Designing a minibinder against a LexA repressor DNA-binding domain

The target is a LexA repressor DNA-binding domain-containing protein from Bacteroidota.

Target sequence: MRLASGNRRFRQSHVSLYSAILMYHDRASCQNPFRVSRRELMKHSAIRSYATYHKCMGELIANGLIEYEPSYHPNLASRVTLLNNNGEL

Starting binder: ESRHWNTFEATFRRVYGPELPPPVREALREARRFLERAERRGSYRPFVDDIRRALRRAGGQPEPVRRALRRLLRMARFLERNFQ

Structure prediction before any mutation:
């Protein structure tokens, strides 16, 4: 169980990043998946370090909060899927 | 003072602009009270429960209010799962 709980301590950067993801989901008219760039997410979460951003994003993915599909086109942002929204009234 | 609340409120201002519509502002003010009470109790479960209840009662509210409450519910569940 410790592997499953390792790095489960989220910090304020995770709150900020998740909040930015929710902001862009609202801006995409709540479409799922939606497109948002790393630059936009770092700007609006106030995460200045790519290493911190990458770690936080990976931890959100590992905990089943989002899915992330990178884009290989320079003019097309990656796709994010916001998970776990069907079990609550 | 809740750092989580400041983060949540900033998100809503970025979505709705710096001047929140009055019904959204009122909903956020109430949600802030729920969060502060939950933090005094040391558990985010009451915050989740309070937001869930507010959303159930919001059937007659404008869509921006209901959307804000749904976002608060996602954030409340996020806190409950990860910050207790």
């Amino acid at each position: 169980m410790r592997l499953a709980s390792g790095n489960r301590r989220f910090r304020q950067s995770h709150v900020s990043l998740y909040s930015a993801i929710l902001m862009y989901h609202d801006r995409a008219s709540c479409q799922n998946p939606f497109r948002v760039s790393r630059r936009e997410l770092m700007k609006h979460s106030a995460i200045r370090s790519y290493a911190t951003y990458h770690k936080c994003m990976g931890e959100l993915i590992a905990n089943g909060l989002i899915e992330y599909e990178p884009s290989y086109h320079p003019n097309l942002a990656s796709r994010v899927t916001l998970l776990n929204n069907n079990g609550e009234l | 003072e809740s750092r989580h609340w400041n983060t949540f409120e900033a998100t809503f201002r970025r979505v709705y602009g710096p001047e929140l519509p009055p019904p959204v502002r009122e909903a956020l003010r109430e949600a802030r009270r729920f969060l502060e009470r939950a933090e005094r109790r040391g558990s985010y479960r009451p915050f989740v429960d309070d937001i869930r209840r507010a959303l159930r009662r919001a059937g007659g509210q404008p869509e921006p209010v209901r959307r804000a409450l749904r976002r608060l519910l996602r954030m409340a569940r996020f806190l409950e799962r990860n910050f207790q």

Every structure and binding verdict here comes from computational prediction, not from measurement.

Round 1. What happens when the binder's His4, in helix 1 and hydrogen-bonded to target Gln12, becomes Trp?

Result: The variant ranks worse than the starting design. Trp lies against target Arg11, Gln12 and Val15 but lacks the hydrogen bond, which the extra bulk apparently cannot replace.

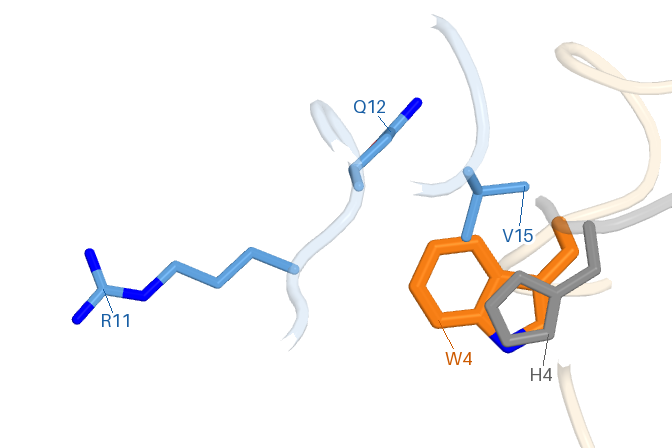
His4 to Trp beside target Arg11, Gln12 and Val15, with the old side chain gray, the new one orange and target residues blue. Each close-up shows one of several predicted models, with close polar atoms joined by dashes; the description keeps to bonds found in a majority of the models.

Round 2. Binder Tyr16 (helix 1) and Asp49 (helix 3) have no lasting hold on the target. What about Tyr16 to Gly with Asp49 to Arg?

Result: The pair ranks better and becomes the current lead. Gly16 only grazes target Met23, and Arg49 stays out of contact. Binder Phe8 now meets target Val15, and binder Asn82 hydrogen-bonds to target Asn63, but neither substitution can be credited alone.

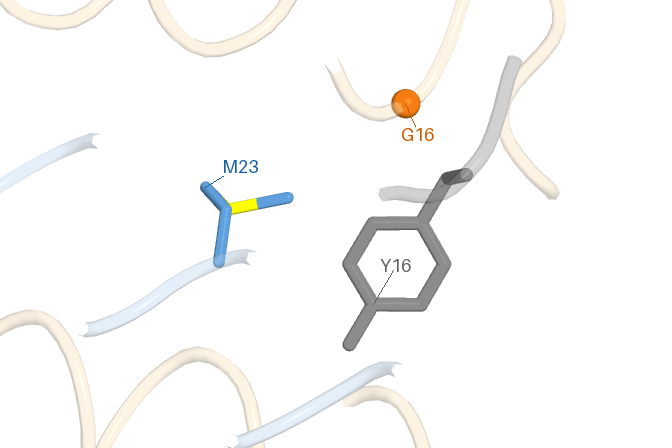
Tyr16 to Gly near target Met23, with the old binder overlaid on the new pose.

Round 3. Binder Val65, in helix 4, does not engage the target. How does Val65 to Ala fare?

Result: It scores below the current lead. Ala makes no contact either, and binder Asn82 loses its bond to target Asn63. Any effect is probably indirect.

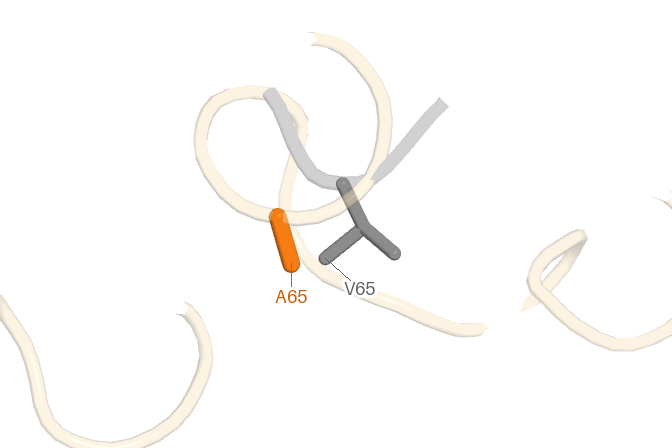
Val65 to Ala, with no target residue close enough to show.

Round 4. Binder Phe8 touches target Val15, while Phe78 in helix 4 nestles among target Phe10, His14, Val15, Tyr18, Leu60 and Leu65. What do Phe8 to Leu and Phe78 to Val do together?

Result: Predicted binding is much weaker. Leu8 keeps its contact, but Val78 no longer reaches target His14, Val15 or Leu60. An underfilled hydrophobic pocket is the likely cause, though the substitutions are not separated.

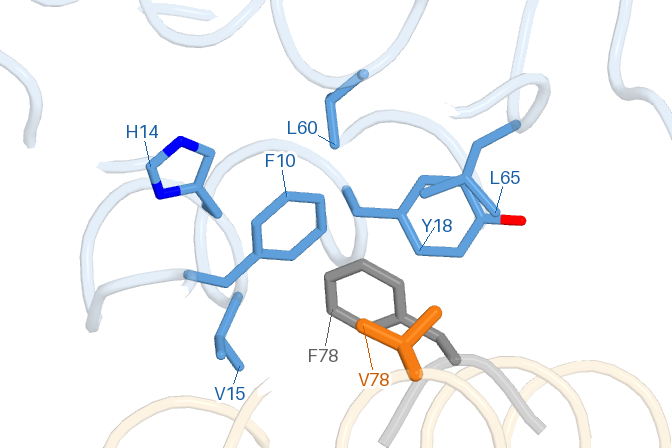
Phe78 to Val among target Phe10, His14, Val15, Tyr18, Leu60 and Leu65.

Round 5. What about Gln61 to Met, at a binder loop position with no regular target contact?

Result: It underperforms in silico. Met also stays off the target, and the bond from binder Asn82 to target Asn63 disappears. The contacts offer no clear explanation.

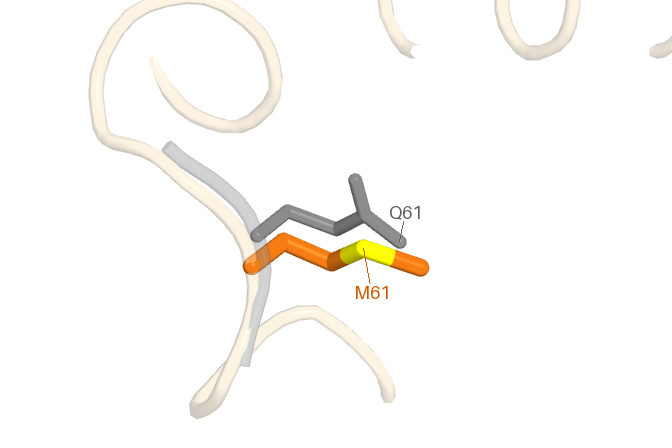
Gln61 to Met, with no target residue within drawing range.

Round 6. Binder Phe12 rests on target Met23, and binder Leu79 brushes target Val15. How does the design respond to Phe12 to Leu and Leu79 to Ile?

Result: It ranks far worse, and the prediction finds no reliable placement for the binder. Both swaps remain hydrophobic, so shape may matter at one or both sites.

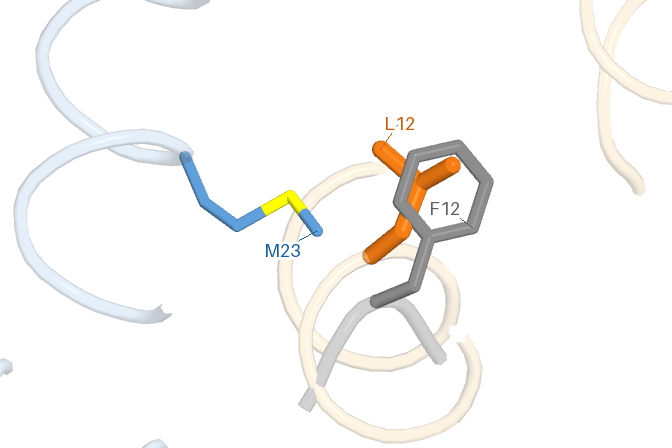
Phe12 to Leu, shown with target Met23.

Round 7. Binder Asn82, at the end of helix 4, touches target Phe10 and hydrogen-bonds to target Asn63. What does Asn82 to Leu do?

Result: The substitution is predicted to be harmless, and the current lead stays. Leu settles against target Leu3, Arg11 and His14, while binder Thr7 loses its hold on target Gln12, Val15 and Ser16. Gains and losses may cancel.

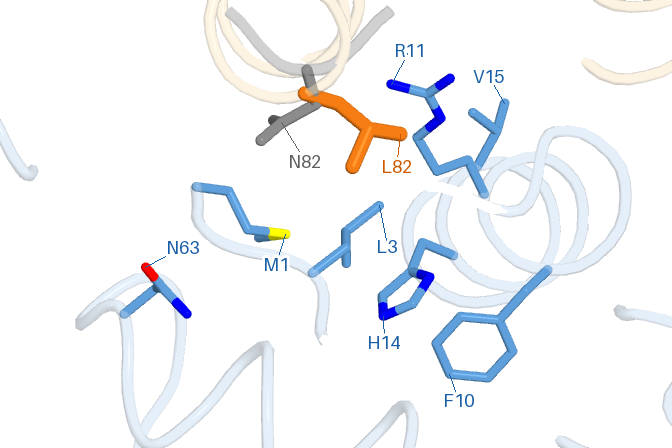
Asn82 to Leu with target Met1, Leu3, Phe10, Arg11, His14, Val15 and Asn63.

Round 8. Binder Arg67, in helix 4, forms a salt bridge with target Asp26 and touches target Cys30. How does Arg67 to Lys compare?

Result: It scores far below the current lead. Lys keeps the salt bridge but misses Cys30, and binder Arg74 and Asn82 lose hydrogen bonds. Charge alone seems insufficient, and arginine's longer reach and flat tip may matter.

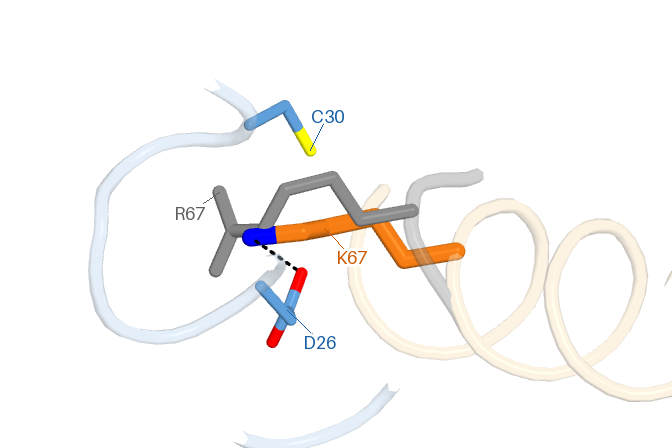
Arg67 to Lys beside target Asp26 and Cys30.

Round 9. Binder Thr11, in helix 1, sits against target Ser19 and Ala20. What comes of Thr11 to Val?

Result: Predicted binding is stronger, making this the current lead. Val keeps those contacts and adds target Ser16. It has threonine's shape with a methyl replacing the hydroxyl, which probably suits a snug site where threonine made no hydrogen bond to the target.

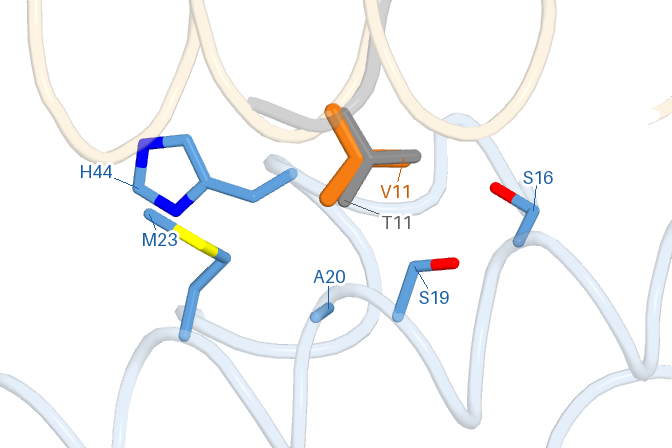
Thr11 to Val with target Ser16, Ser19, Ala20, Met23 and His44.

Round 10. Binder Arg77, in helix 4, just skims target Gly87. What if it becomes Glu?

Result: The charge reversal ranks worse. Glu hydrogen-bonds to target Asn85, but binder Arg14 loses its backbone bond to target His44. Repulsion from target Glu88 is a possible contributor.

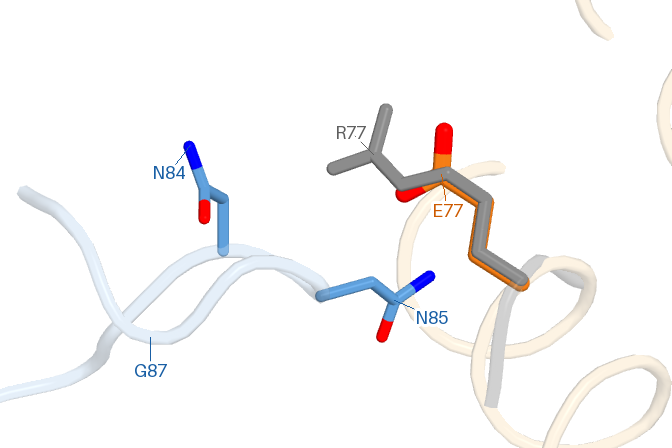
Arg77 to Glu near target Asn84, Asn85 and Gly87.

Round 11. Binder Leu79, in helix 4, has only slight contact with target Val15. What is the effect of Leu79 to Tyr?

Result: It is predicted to be very harmful. Tyr gains no firmer contact, while binder Arg3 and His4 let go of target Gln12. Leucine's shape may help set the binder's helices against each other, which would also fit round 6.

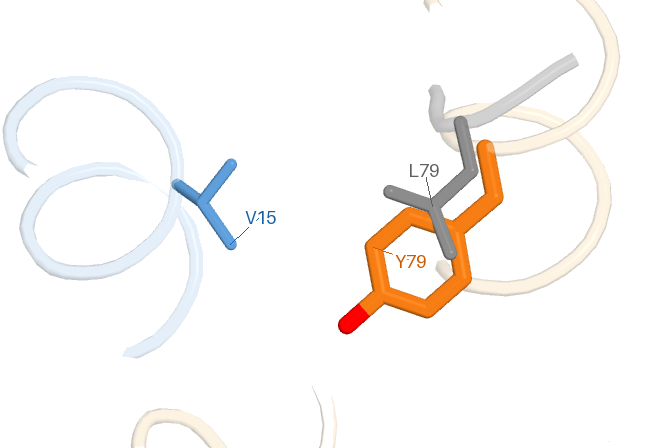
Leu79 to Tyr beside target Val15.

Round 12. In helix 1, binder Arg3 leans on target Gln12, His4 hydrogen-bonds to it, and Phe8 grazes target Ser19. What follows from Arg3 to Leu, His4 to Arg and Phe8 to His?

Result: The trio underperforms in silico, and the binder shifts position. Leu3 meets target Ser13, while Arg4 and His8 find no stable partner. As in round 1, the His4 bond is gone, though its share of the blame is unknown.

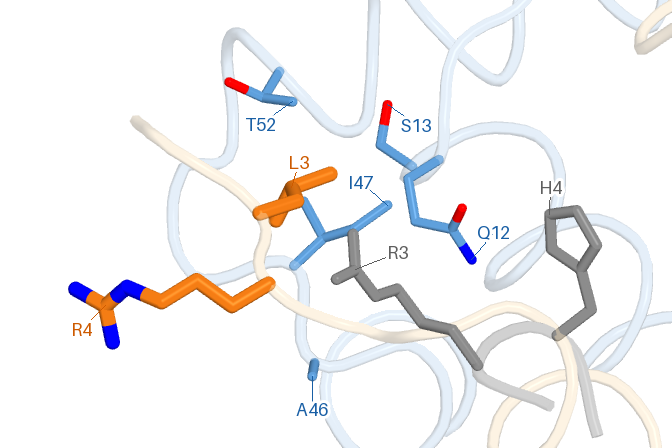
Arg3 to Leu and His4 to Arg with target Gln12, Ser13, Ala46, Ile47 and Thr52, the old binder overlaid on the new pose.

Round 13. Binder Phe12 touches target Met23, binder Arg77 skims target Gly87, and Phe83 in the binder's tail lies against target Phe10, Arg11 and Val15. What about Phe12 to Trp, Arg77 to Gln and Phe83 to Tyr?

Result: The variant ranks about level and is not kept. Both new rings preserve the old contacts, Tyr83 adds a hydrogen bond to the backbone of target Arg11, and Gln77 is out of contact. Aromatic exchanges appear tolerated here.

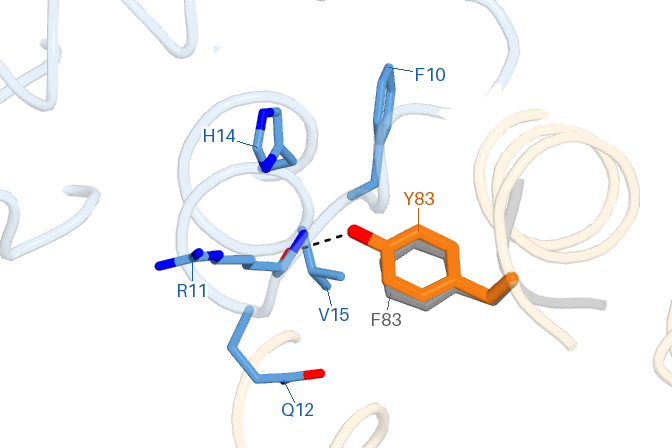
Phe83 to Tyr with target Phe10, Arg11, Gln12, His14 and Val15.

Round 14. With binder Arg77 near target Gly87 and binder Asn82 contacting target Phe10 and Asn63, how do Arg77 to Ser and Asn82 to Phe perform?

Result: Predicted binding is essentially unchanged, so the current lead stands. Ser77 hydrogen-bonds to target Asn85, and Phe82 lies against target Phe10, Asn63 and Leu65. Nonpolar contact again seems able to replace the Asn82 hydrogen bond.

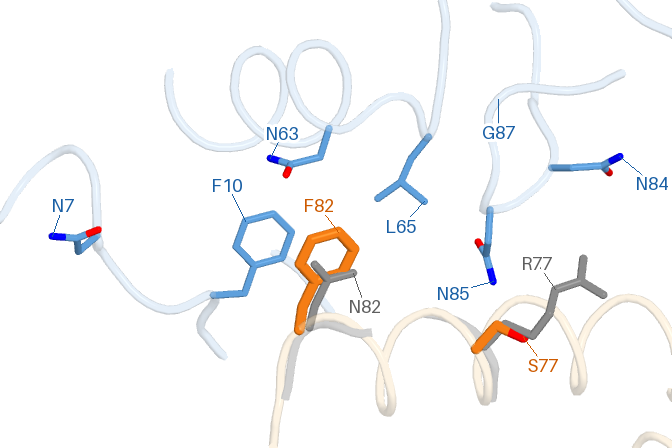
Asn82 to Phe and Arg77 to Ser with target Asn7, Phe10, Asn63, Leu65, Asn84, Asn85 and Gly87.

Round 15. What if the same binder Asn82, against target Phe10 and bonded to target Asn63, becomes Asp?

Result: The design ranks far worse. Asp still touches Phe10 but loses the bond to Asn63. Since Leu and Phe manage without that bond, the likelier problem is a negative charge beside a hydrophobic patch.

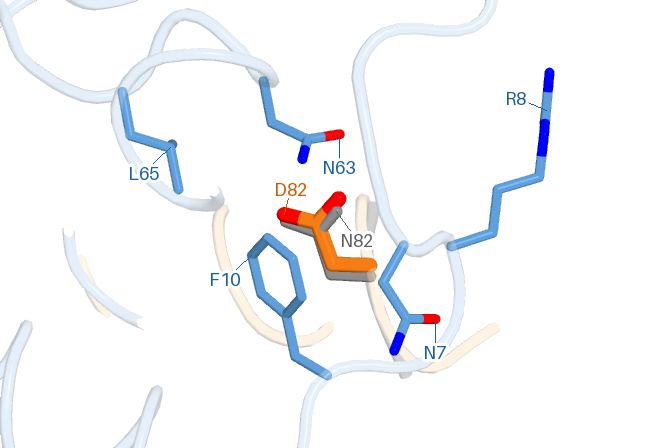
Asn82 to Asp with target Asn7, Arg8, Phe10, Asn63 and Leu65.

Round 16. Binder Phe8 grazes target Ser19, and binder Val11 sits on target Ser16, Ser19 and Ala20. Binder Arg74 lies across target Leu22 and Leu82 and bonds to the backbone of target Leu83. What do Phe8 to Ala, Val11 to Ala and Arg74 to Asn bring?

Result: The variant scores far below the current lead, with no trustworthy bound arrangement. Shortening side chains on both contact helices probably removes too much packing, but no single culprit can be named.

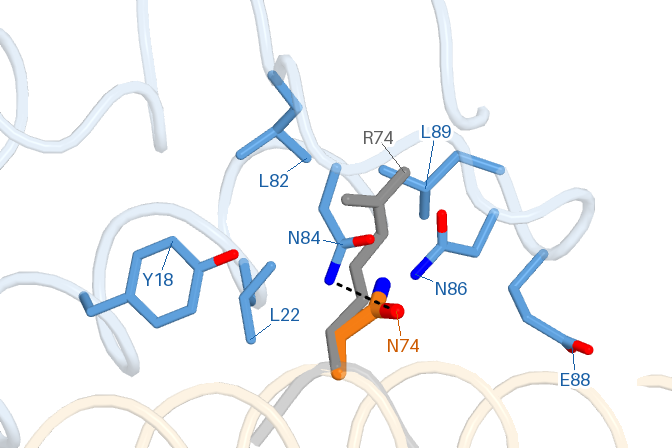
Arg74 to Asn with target Tyr18, Leu22, Leu82, Asn84, Asn86, Glu88 and Leu89.

Round 17. Binder Arg3 touches target Gln12, and binder Gly16 brushes target Met23. Binder Arg71, in helix 4, contacts target Leu22 and Met23 and forms a salt bridge with Asp26. What about Arg3 to Glu, Gly16 back to Tyr and Arg71 to Ile?

Result: The combination outperforms the current lead in silico and replaces it. Glu3 still touches Gln12. Tyr16 now lies against target Met23 and Arg27 and hydrogen-bonds to the Met23 backbone. Ile71 gives up the salt bridge but touches Met23 and Asp26, while binder Phe8 and Val11 also reach Met23. Closer enclosure of that methionine may explain the gain, which belongs to the whole set.

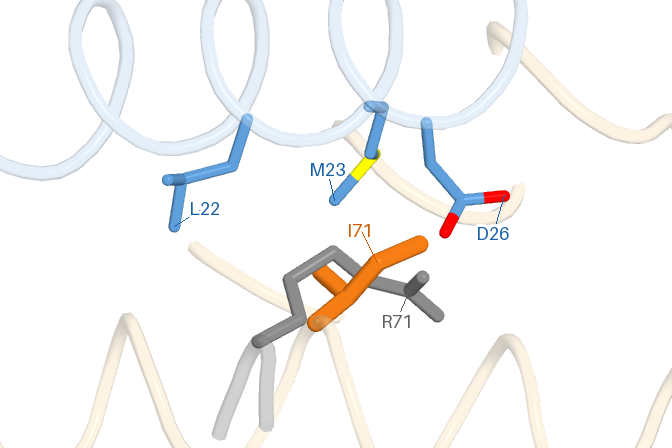
Arg71 to Ile beside target Leu22, Met23 and Asp26.

Round 18. Binder Val11 contacts target Ser16, Ser19, Ala20 and Met23, and binder Arg81 touches target Asn85. Binder Phe83 lies against target Phe10, Arg11 and Val15, with a backbone bond to Ser5. How do Val11 to Asn, Arg81 to Glu and Phe83 to Val fare?

Result: Predicted binding falls sharply. Asn11 hydrogen-bonds to target Ser16 and Ser19, but Glu81 loses contact and Val83 scarcely reaches target Phe10 and Val15. The new bonds apparently cannot offset the lost packing, though the individual effects are unresolved.

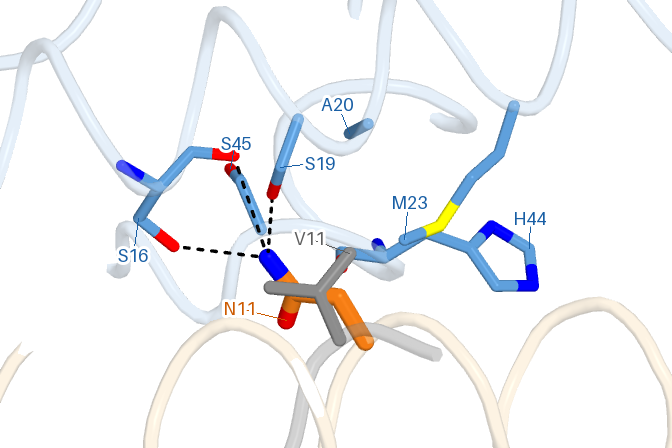
Val11 to Asn with target Ser16, Ser19, Ala20, Met23, His44 and Ser45.

The best design comes from round 17 and ranks far better than the start, with a confidently predicted interface. It carries Arg3 to Glu, Thr11 to Val, Asp49 to Arg and Arg71 to Ile, with Tyr16 restored.

Final binder: ESEHWNTFEAVFRRVYGPELPPPVREALREARRFLERAERRGSYRPFVRDIRRALRRAGGQPEPVRRALRILLRMARFLERNFQ

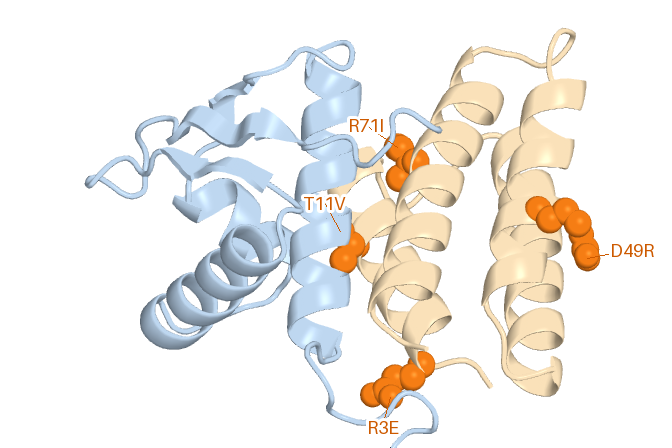
The final complex, with the target pale blue, the binder pale orange and side chains that differ from the start as orange spheres.

For this target, the predictions favor hydrophobic coverage of two patches by helices 1 and 4 and the tail. Around target Phe10, Val15 and Tyr18, they favor large rings at binder positions 78 and 83, although these were only changed in combinations. Around target Ser19, Ala20 and Met23, they favor a compact, nonpolar Val11, joined in the best design by Phe8, Phe12, Tyr16 and Ile71.

At the edges, the models prefer binder His4 bonding to target Gln12, and Arg67 over lysine at target Asp26. The best design also keeps Arg74 across target Leu22 and Leu82. Binder position 82 accepts Asn, Leu or Phe. The predictions argue against acidic residues at binder positions 77 and 82, against shrinking the main contact side chains, and against assuming that Val65, Gln61 or Leu79 is free to change because it has little contact with the target.